Mutating a minibinder against a PRD domain-containing protein

The target is a PRD domain-containing protein from Eubacteriales.

Target sequence: MKYLNKILETNEITPDMREKAERLYLEAKSRAENLPLTFGEDAQLMLSNHLMALIKRVLEGKLIDPMEEEMLSEISEKAWEYADIIAGPLFVEAGIEKDRTELFLVGTHAEMAMAAEAAR

Starting binder, 65 residues: MKSREEVEKESAEIIAEFYKAFLKVMKPAFDGGVSDEELQEIFIEFLKFRRELRKAVKEIEEELQ

A model of the two together, with the target as the first chain:
Amino acid sequence: MKYLNKILETNEITPDMREKAERLYLEAKSRAENLPLTFGEDAQLMLSNHLMALIKRVLEGKLIDPMEEEMLSEISEKAWEYADIIAGPLFVEAGIEKDRTELFLVGTHAEMAMAAEAAR
Amino acid sequence: MKSREEVEKESAEIIAEFYKAFLKVMKPAFDGGVSDEELQEIFIEFLKFRRELRKAVKEIEEELQ
């Protein structure tokens, strides 16, 4: 909610998809907020913007191109688990297969947040 | 001559310094017009570097045995 207007503008969400995009975004953000992982204020902004971009790609049916398998191994199992919790339901509701590359990108946000917690 | 433990510690410190620097600039860069995609690309390049660093450290550790 804190970033919603900026995120809608940055991602150019059209009026016809706005209501659905907002709902999916709030649901995904709620799932992130319920994790035993703390996102700092700046990390929350970056995750929120990424989630809106992902939602737009899902709604438009234009997921990003697959990454090499070698790259997908660079985040931890816990980061994959967090990514699936946060964003997995987006694919399920859309009736499409969970995209590993898209989940990986969400997972990089979790990986950074976990690194920040370890560094405290 | 550096020990295995010293090499591991130094590489971990390099990785930690990158995380701290990246997190520190994320919001100002976004506010300055750097897109999520650009920030994501930078972080992906860091993950490639981290992988190569870990491989290099492992090879050095094997030589120090």
């Amino acid at each position: 909610m804190k970033y919603l207007n900026k995120i809608l503008e940055t991602n150019e969400i059209t009026p016809d998809m706005r209501e659905k995009a907002e709902r999916l975004y709030l649901e995904a953000k709620s799932r992130a907020e319920n994790l035993p992982l703390t996102f700092g204020e700046d990390a929350q902004l970056m995750l929120s913007n990424h989630l809106m971009a992902l939602i737009k790609r899902v709604l438009e049916g234009k997921l990003i191109d697959p990454m090499e398998e070698e790259m997908l191994s660079e985040i931890s199992e816990k980061a994959w688990e967090y990514a699936d919790i946060i964003a997995g339901p987006l694919f399920v509701e859309a009736g499409i297969e969970k995209d590993r590359t898209e989940l990986f990108l969400v997972g990089t946000h979790a990986e950074m947040a976990m690194a920040a917690e370890a560094a405290r | 001559m550096k020990s295995r433990e010293e090499v591991e510690k130094e590489s971990a410190e390099i990785i930690a310094e990158f995380y701290k620097a990246f997190l520190k600039v994320m919001k100002p860069a976004f506010d300055g017009g750097v897109s999520d995609e650009e920030l994501q690309e930078i972080f992906i390049e860091f993950l490639k570097f981290r992988r190569e660093l870990r491989k290099a450290v492992k090879e050095i550790e094997e030589e120090l045995q």

All structures and binding changes described here are a computational model's predictions, not experimental observations.

Step 1 mutates the binder at four positions, Lys27→Tyr/Phe43→Gln/Leu47→Tyr/Arg51→Asn. At the start, Lys27 rests on target Leu45, Phe43 on target Thr108 and Met112, and Leu47 on target Met71 and Glu74, while Arg51 forms salt bridges with target Glu70 and Glu74. Predicted affinity is far lower, and the variant cannot be placed reliably on the target. Losing both nonpolar packing and charge pairing is a plausible cause, though this step cannot separate the mutations.

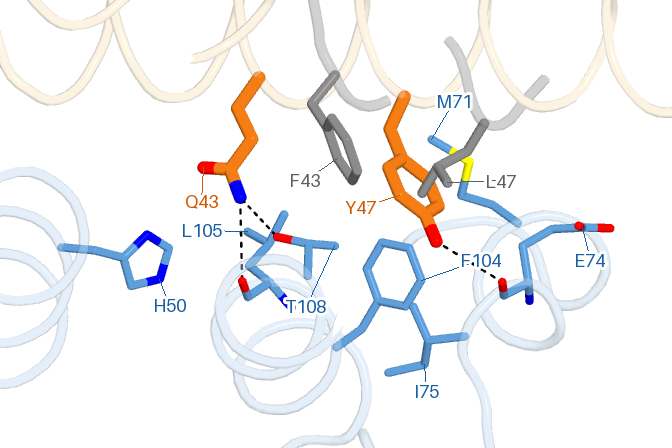
Leu47→Tyr and Phe43→Gln near target His50, Met71, Glu74 and Thr108, with old side chains in gray, new ones in orange and target residues in blue. Each close-up shows one of several predicted models, with close polar atoms joined by dashes; a bond that most other predictions lack is treated as absent in the text.

Step 2 returns to the starting binder with Lys20→Ala, at a position in the first helix that has no consistent target contact. The variant ranks better and becomes the working design. Alanine has no consistent contact either, so the interface doesn't explain the gain, though alanine's strong helix propensity may contribute.

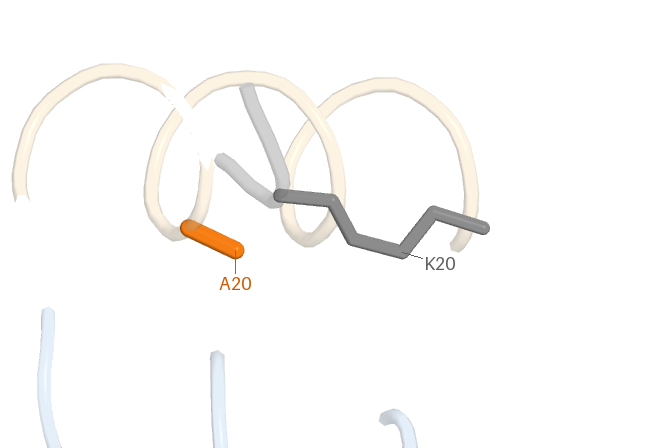
Lys20→Ala, with no target residue near enough to draw.

Step 3 is Leu23→Ile/Phe46→Asn. Leu23, in the first helix, lies against target Asp42 and Ala43, and Phe46, in the second, against target Met112. The pair is predicted to be very harmful and is dropped. No dependable complex emerges. Isoleucine branches close to the backbone, and asparagine puts a small polar group where a ring met methionine, so either could spoil the packing.

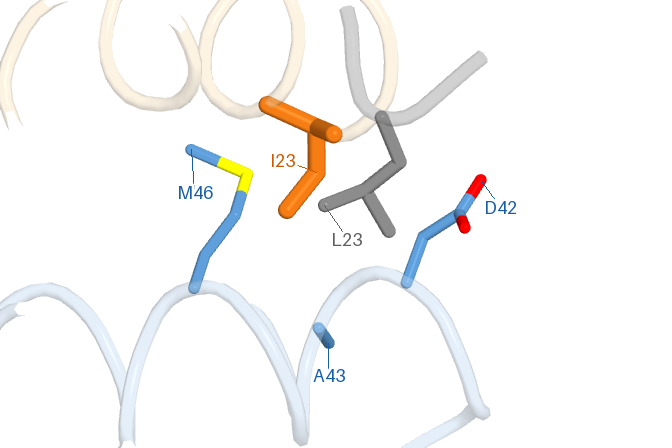
Leu23→Ile beside target Asp42, Ala43 and Met46.

Step 4, Phe30→Asp, replaces a ring late in the first helix that sits among target Lys6, Thr10, Leu45 and Asn49. The predicted effect is strongly negative, and Phe30 stays. The binding mode becomes uncertain. Aspartate could in principle pair with target Lys6, but this patch probably needs a broad nonpolar surface more than a charge.

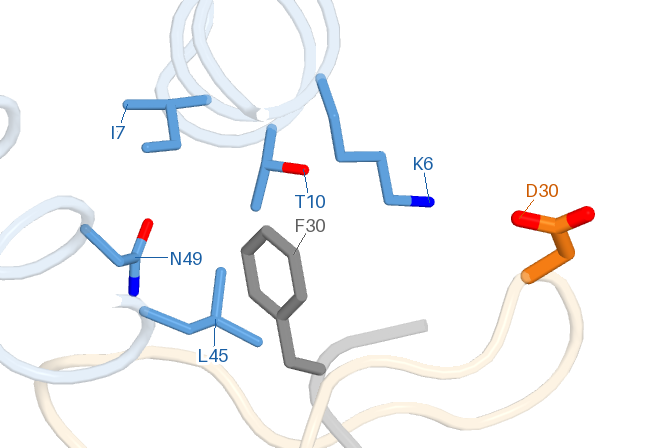
Phe30→Asp laid onto the earlier design's pose, among target Lys6, Ile7, Thr10, Leu45 and Asn49.

Step 5 makes Lys27→Tyr alone, removing the lysine that leans on target Leu45. It ranks far worse than the working design. Tyrosine lies against target Asp42, Ala43 and Met46 instead, while binder Phe30 loses target Thr10 and binder Asp36 loses target Ala53 and its salt bridge to Arg57. Accommodating the rigid ring seems to disturb contacts elsewhere.

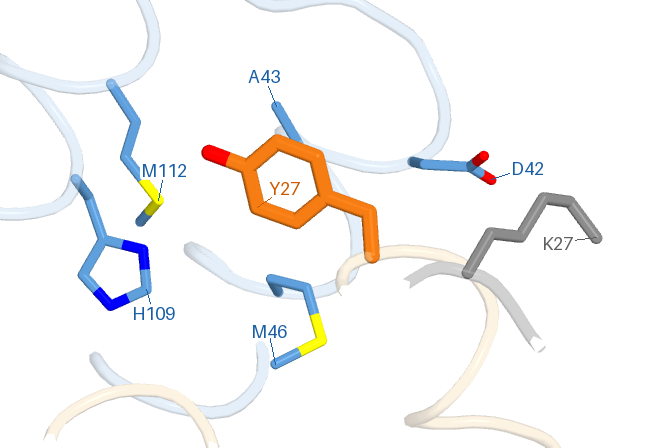
Lys27→Tyr near target Asp42, Ala43 and Met46, with the old binder laid onto the new pose.

Step 6 is Arg51→Val in the second helix, where arginine pairs with target Glu70 and Glu74. This is expected to reduce affinity greatly, so it isn't kept. The model no longer settles on a trustworthy arrangement. A short, uncharged valine cannot bridge glutamates, which suggests that this acidic patch is an important anchor.

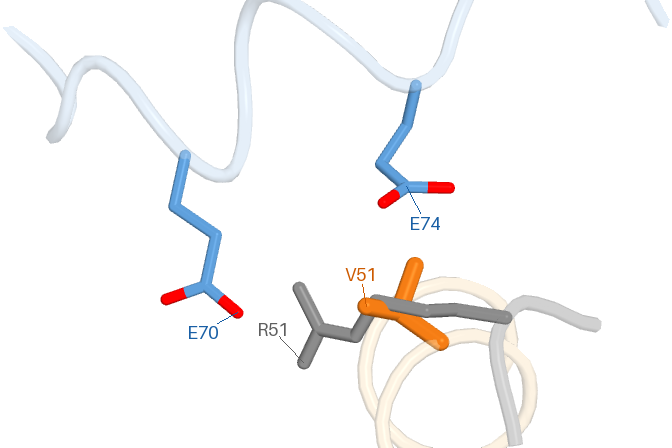
Arg51→Val laid onto the earlier design's pose, opposite target Glu70 and Glu74.

Step 7 is Arg50→Lys/Arg51→Lys. Arg50 forms a salt bridge with target Glu111 and a hydrogen bond to the backbone of target Glu74, and Arg51 holds its two glutamates. The variant ranks worse, and the arginines remain. Lys50 retains Glu111 but not the backbone bond, and Lys51 pairs only with Glu74. Charge alone appears insufficient, perhaps because arginine's guanidinium group more readily engages several partners.

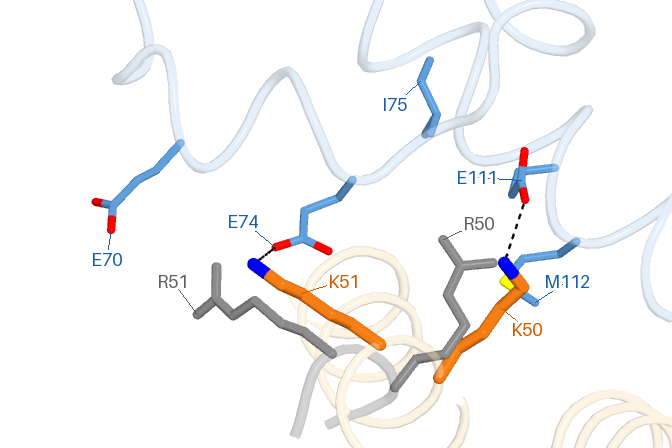
Arg50→Lys/Arg51→Lys with target Glu70, Glu74 and Glu111.

Step 8, Ile60→Lys, changes a residue late in the second helix that has no lasting contact with the target. Predicted affinity is much lower, and the mutation is discarded. Lysine finds no target partner either, but binder Gln40 loses a hydrogen bond to target His50. That hardly explains so large an effect; Ile60 may help hold the binder's helices together.

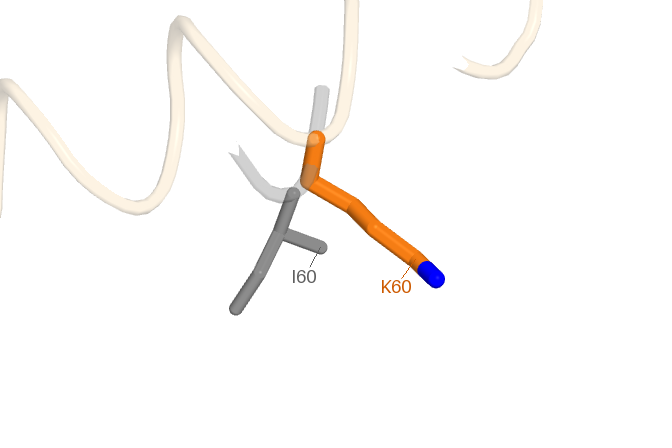
Ile60→Lys, with no target residue within drawing distance.

Step 9 brings Tyr19→Asp/Lys27→Arg to the first helix. Tyr19 covers target Met112 and Ala116, and Lys27 touches target Leu45. The predicted effect is positive, and both mutations join the working design. Asp19 still meets Met112, while Arg27 keeps Leu45 and adds a salt bridge to target Asp42. Binder Lys9, Ala12 and Leu23 gain contacts with target Ala119, Ala118 and Met46 respectively, and binder Asp36 lets go of target His50 and Ala53. A flexible cation plausibly suits position 27 better than tyrosine, but neither mutation can be credited alone.

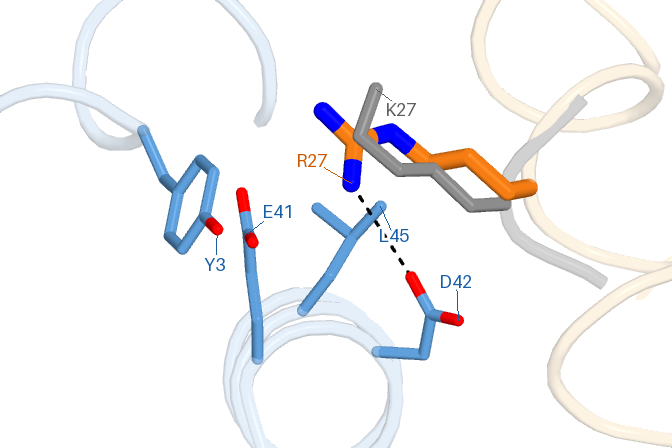
Lys27→Arg beside target Tyr3, Glu41, Asp42 and Leu45.

Step 10 is Leu23→Lys, at a leucine now surrounded by target Asp42, Ala43, Met46 and Met112. It ranks far worse and is left behind. No convincing bound structure is found. Despite the nearby aspartate, burying a charge against two methionines is probably too costly.

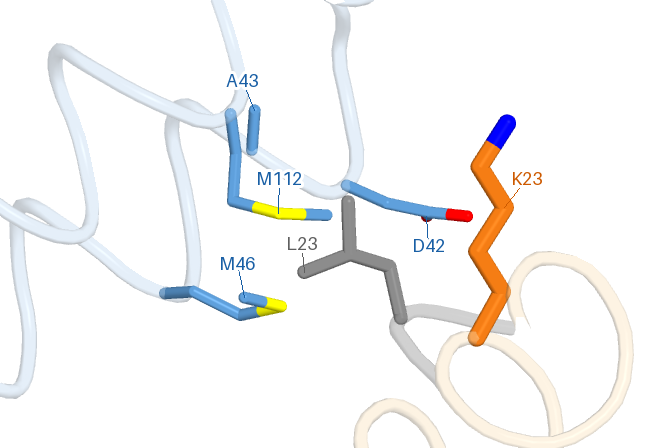
Leu23→Lys among target Asp42, Ala43, Met46 and Met112.

Step 11, Asp36→Ser, alters the start of the second helix, where aspartate forms a salt bridge with target Arg57. The mutation is expected to enhance affinity and is carried forward. Serine nestles against target Thr10 and Asn11 and hydrogen-bonds to Asn11 and Asn49, although binder Phe43 loses target Leu105. A small hydroxyl seems to fit these neutral polar neighbours well enough to outweigh the lost ion pair.

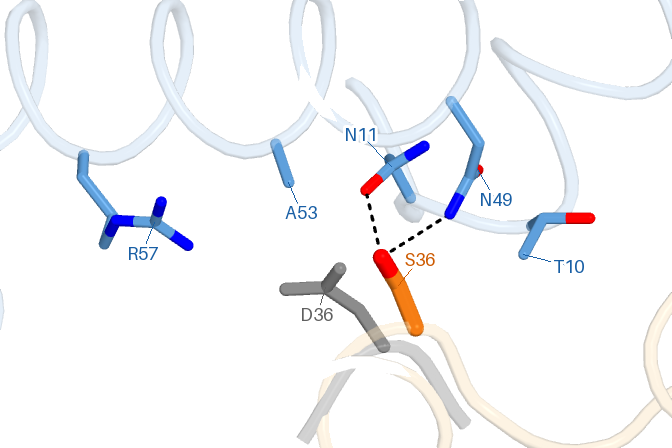
Asp36→Ser with target Thr10, Asn11, Asn49, Ala53 and Arg57.

Step 12 is Met26→Leu/Leu47→Lys. In the working design, Met26 contacts target Met46 and Leu47 contacts target Thr108. Together the mutations are predicted to be very harmful, and neither is kept. The binder docks differently, with Leu26 on target Thr108 and Lys47 paired with target Glu74. The new salt bridge apparently cannot compensate for the disrupted nonpolar packing.

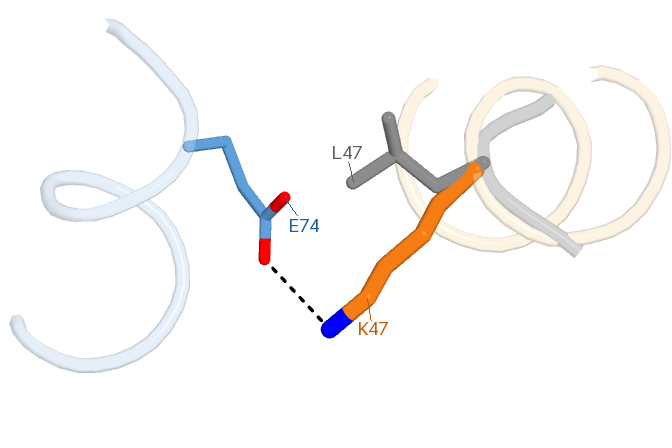
Leu47→Lys and target Glu74, with the old binder laid onto the new pose.

Step 13 makes Val34→Lys in the binder's loop, where valine only grazes target Thr10. Predicted affinity is about the same, and the working design is unchanged. Lysine brushes Thr10 just as lightly, and binder Arg51 loses its contact with target Met71. This position probably has enough solvent exposure to accept either side chain.

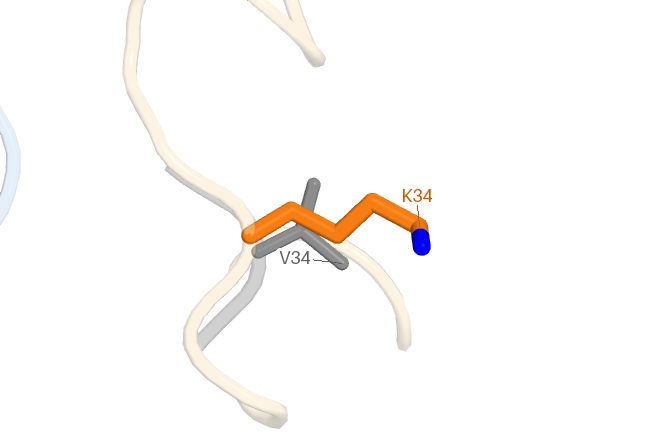
Val34→Lys, with no target residue close enough to show.

Step 14 is Arg50→Gln/Arg51→Lys. By now Arg50 only skims target Glu111, Met112 and Ala115, whereas Arg51 bridges target Glu70 and Glu74 and lies on Met71. The predicted effect is negative, so the pair is dropped. Gln50 has just a glancing contact with Met112, Lys51 touches both glutamates but pairs only with Glu70, and binder Leu23 loses target Asp42. As in step 7, lysine's single salt bridge may be responsible, although position 50 changes both times.

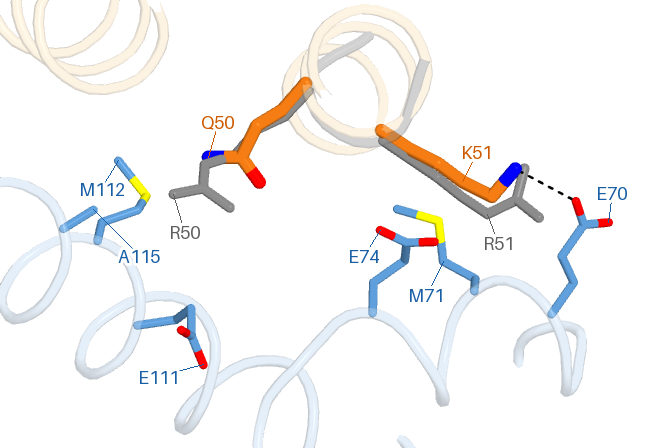
Arg50→Gln/Arg51→Lys near target Glu70, Met71, Glu74, Glu111 and Met112.

Step 15 combines Leu23→Tyr/Asp31→Phe/Val34→Lys/Phe49→Gln. Leu23 contacts target Asp42, Ala43, Met46 and Met112. Asp31 and Val34 scarcely reach target Lys6 and Thr10 respectively, and Phe49 has no regular target partner. Predicted affinity is higher, and all four enter the working design. Tyr23 keeps leucine's neighbours, Phe31 settles against target Tyr3 and Leu45, Lys34 remains marginal and Gln49 stays out of contact. Binder Ala12, Phe22 and Phe30 gain target Ala119, Met112 and Met46 respectively, while Arg27 loses target Leu45 and a salt bridge to Glu41, and Phe43 loses target Met112. Extra aromatic packing is a reasonable explanation, but only Val34→Lys has been isolated, with little predicted effect.

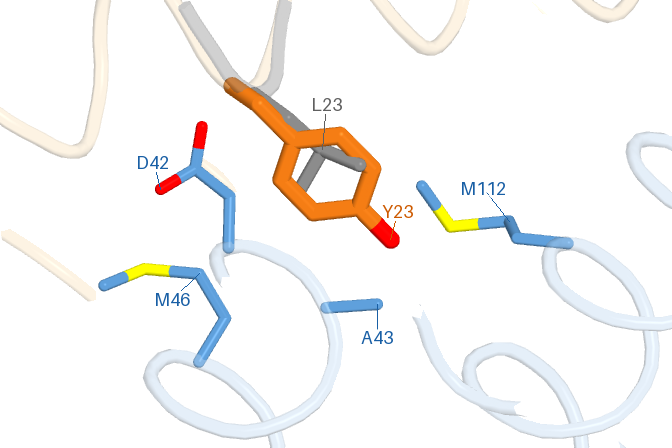
Leu23→Tyr among target Asp42, Ala43, Met46 and Met112.

Step 16 combines Lys9→Gln/Lys34→Asn/Ser35→Trp/Arg50→Lys. Lys9 hydrogen-bonds to the backbone of target Ala119 and Arg120, loop residues Lys34 and Ser35 graze target Thr10, and Arg50 lightly touches target Glu111, Met112 and Ala115. The variant ranks far worse and is discarded. The binder adopts another pose, with Trp35 on target Met67 and Leu105, Lys50 on target Ala115, and no persistent contacts for Gln9 or Asn34. The bulky tryptophan or the lost hydrogen bonds could drive this shift.

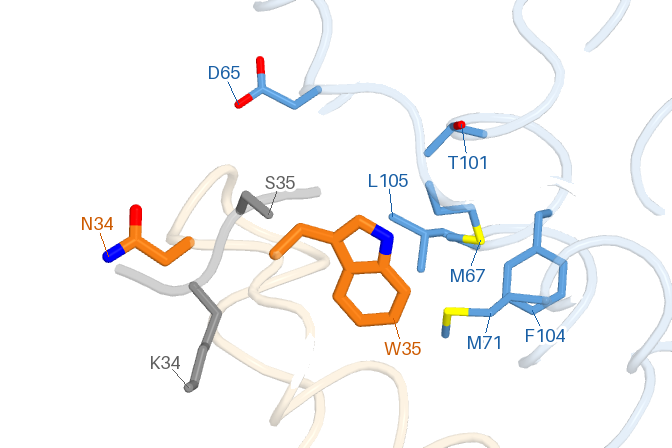
Ser35→Trp and Lys34→Asn near target Met67, Met71, Phe104 and Leu105, with the old binder laid onto the new pose.

The best design overall comes from step 15, and its predicted affinity is far higher than the starting binder's, with a confidently modelled interface. It carries Tyr19→Asp/Lys20→Ala/Leu23→Tyr/Lys27→Arg/Asp31→Phe/Val34→Lys/Asp36→Ser/Phe49→Gln.

Final binder: MKSREEVEKESAEIIAEFDAAFYKVMRPAFFGGKSSEELQEIFIEFLKQRRELRKAVKEIEEELQ

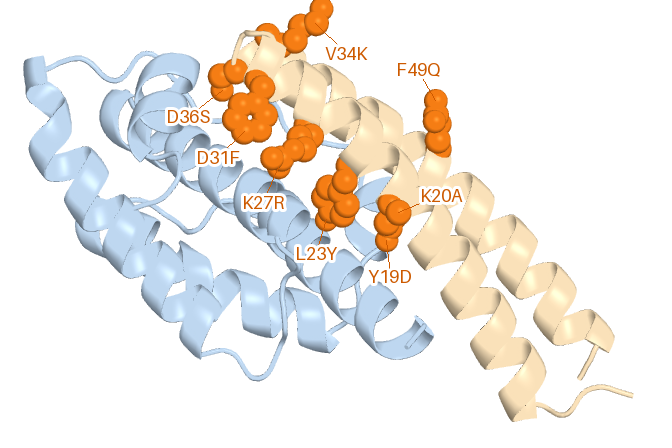
The whole final complex, with the target in pale blue, the binder in pale orange and side chains that differ from the start as orange spheres.

For this target, the predictions favor a nonpolar centre with polar anchors around it. On the binder's first helix, that means phenylalanine at 30 against the patch around target Leu45, and leucine or tyrosine at 23 against target Met46 and Met112. Binder Met26, Phe31, Phe43, Phe46 and Leu47 extend this surface, though they are tested only in combinations. Around it, the predictions favor arginine at 51 for target Glu70 and Glu74, serine at 36 beside target Asn11, and a flexible cation at 27 near target Asp42. Away from the interface they prefer alanine to lysine at 20 and isoleucine to lysine at 60, while position 34 accepts valine or lysine. They argue against putting charged or small polar groups in the nonpolar centre, placing tyrosine at 27, shortening Arg51, or gaining a new contact at the cost of the overall pose.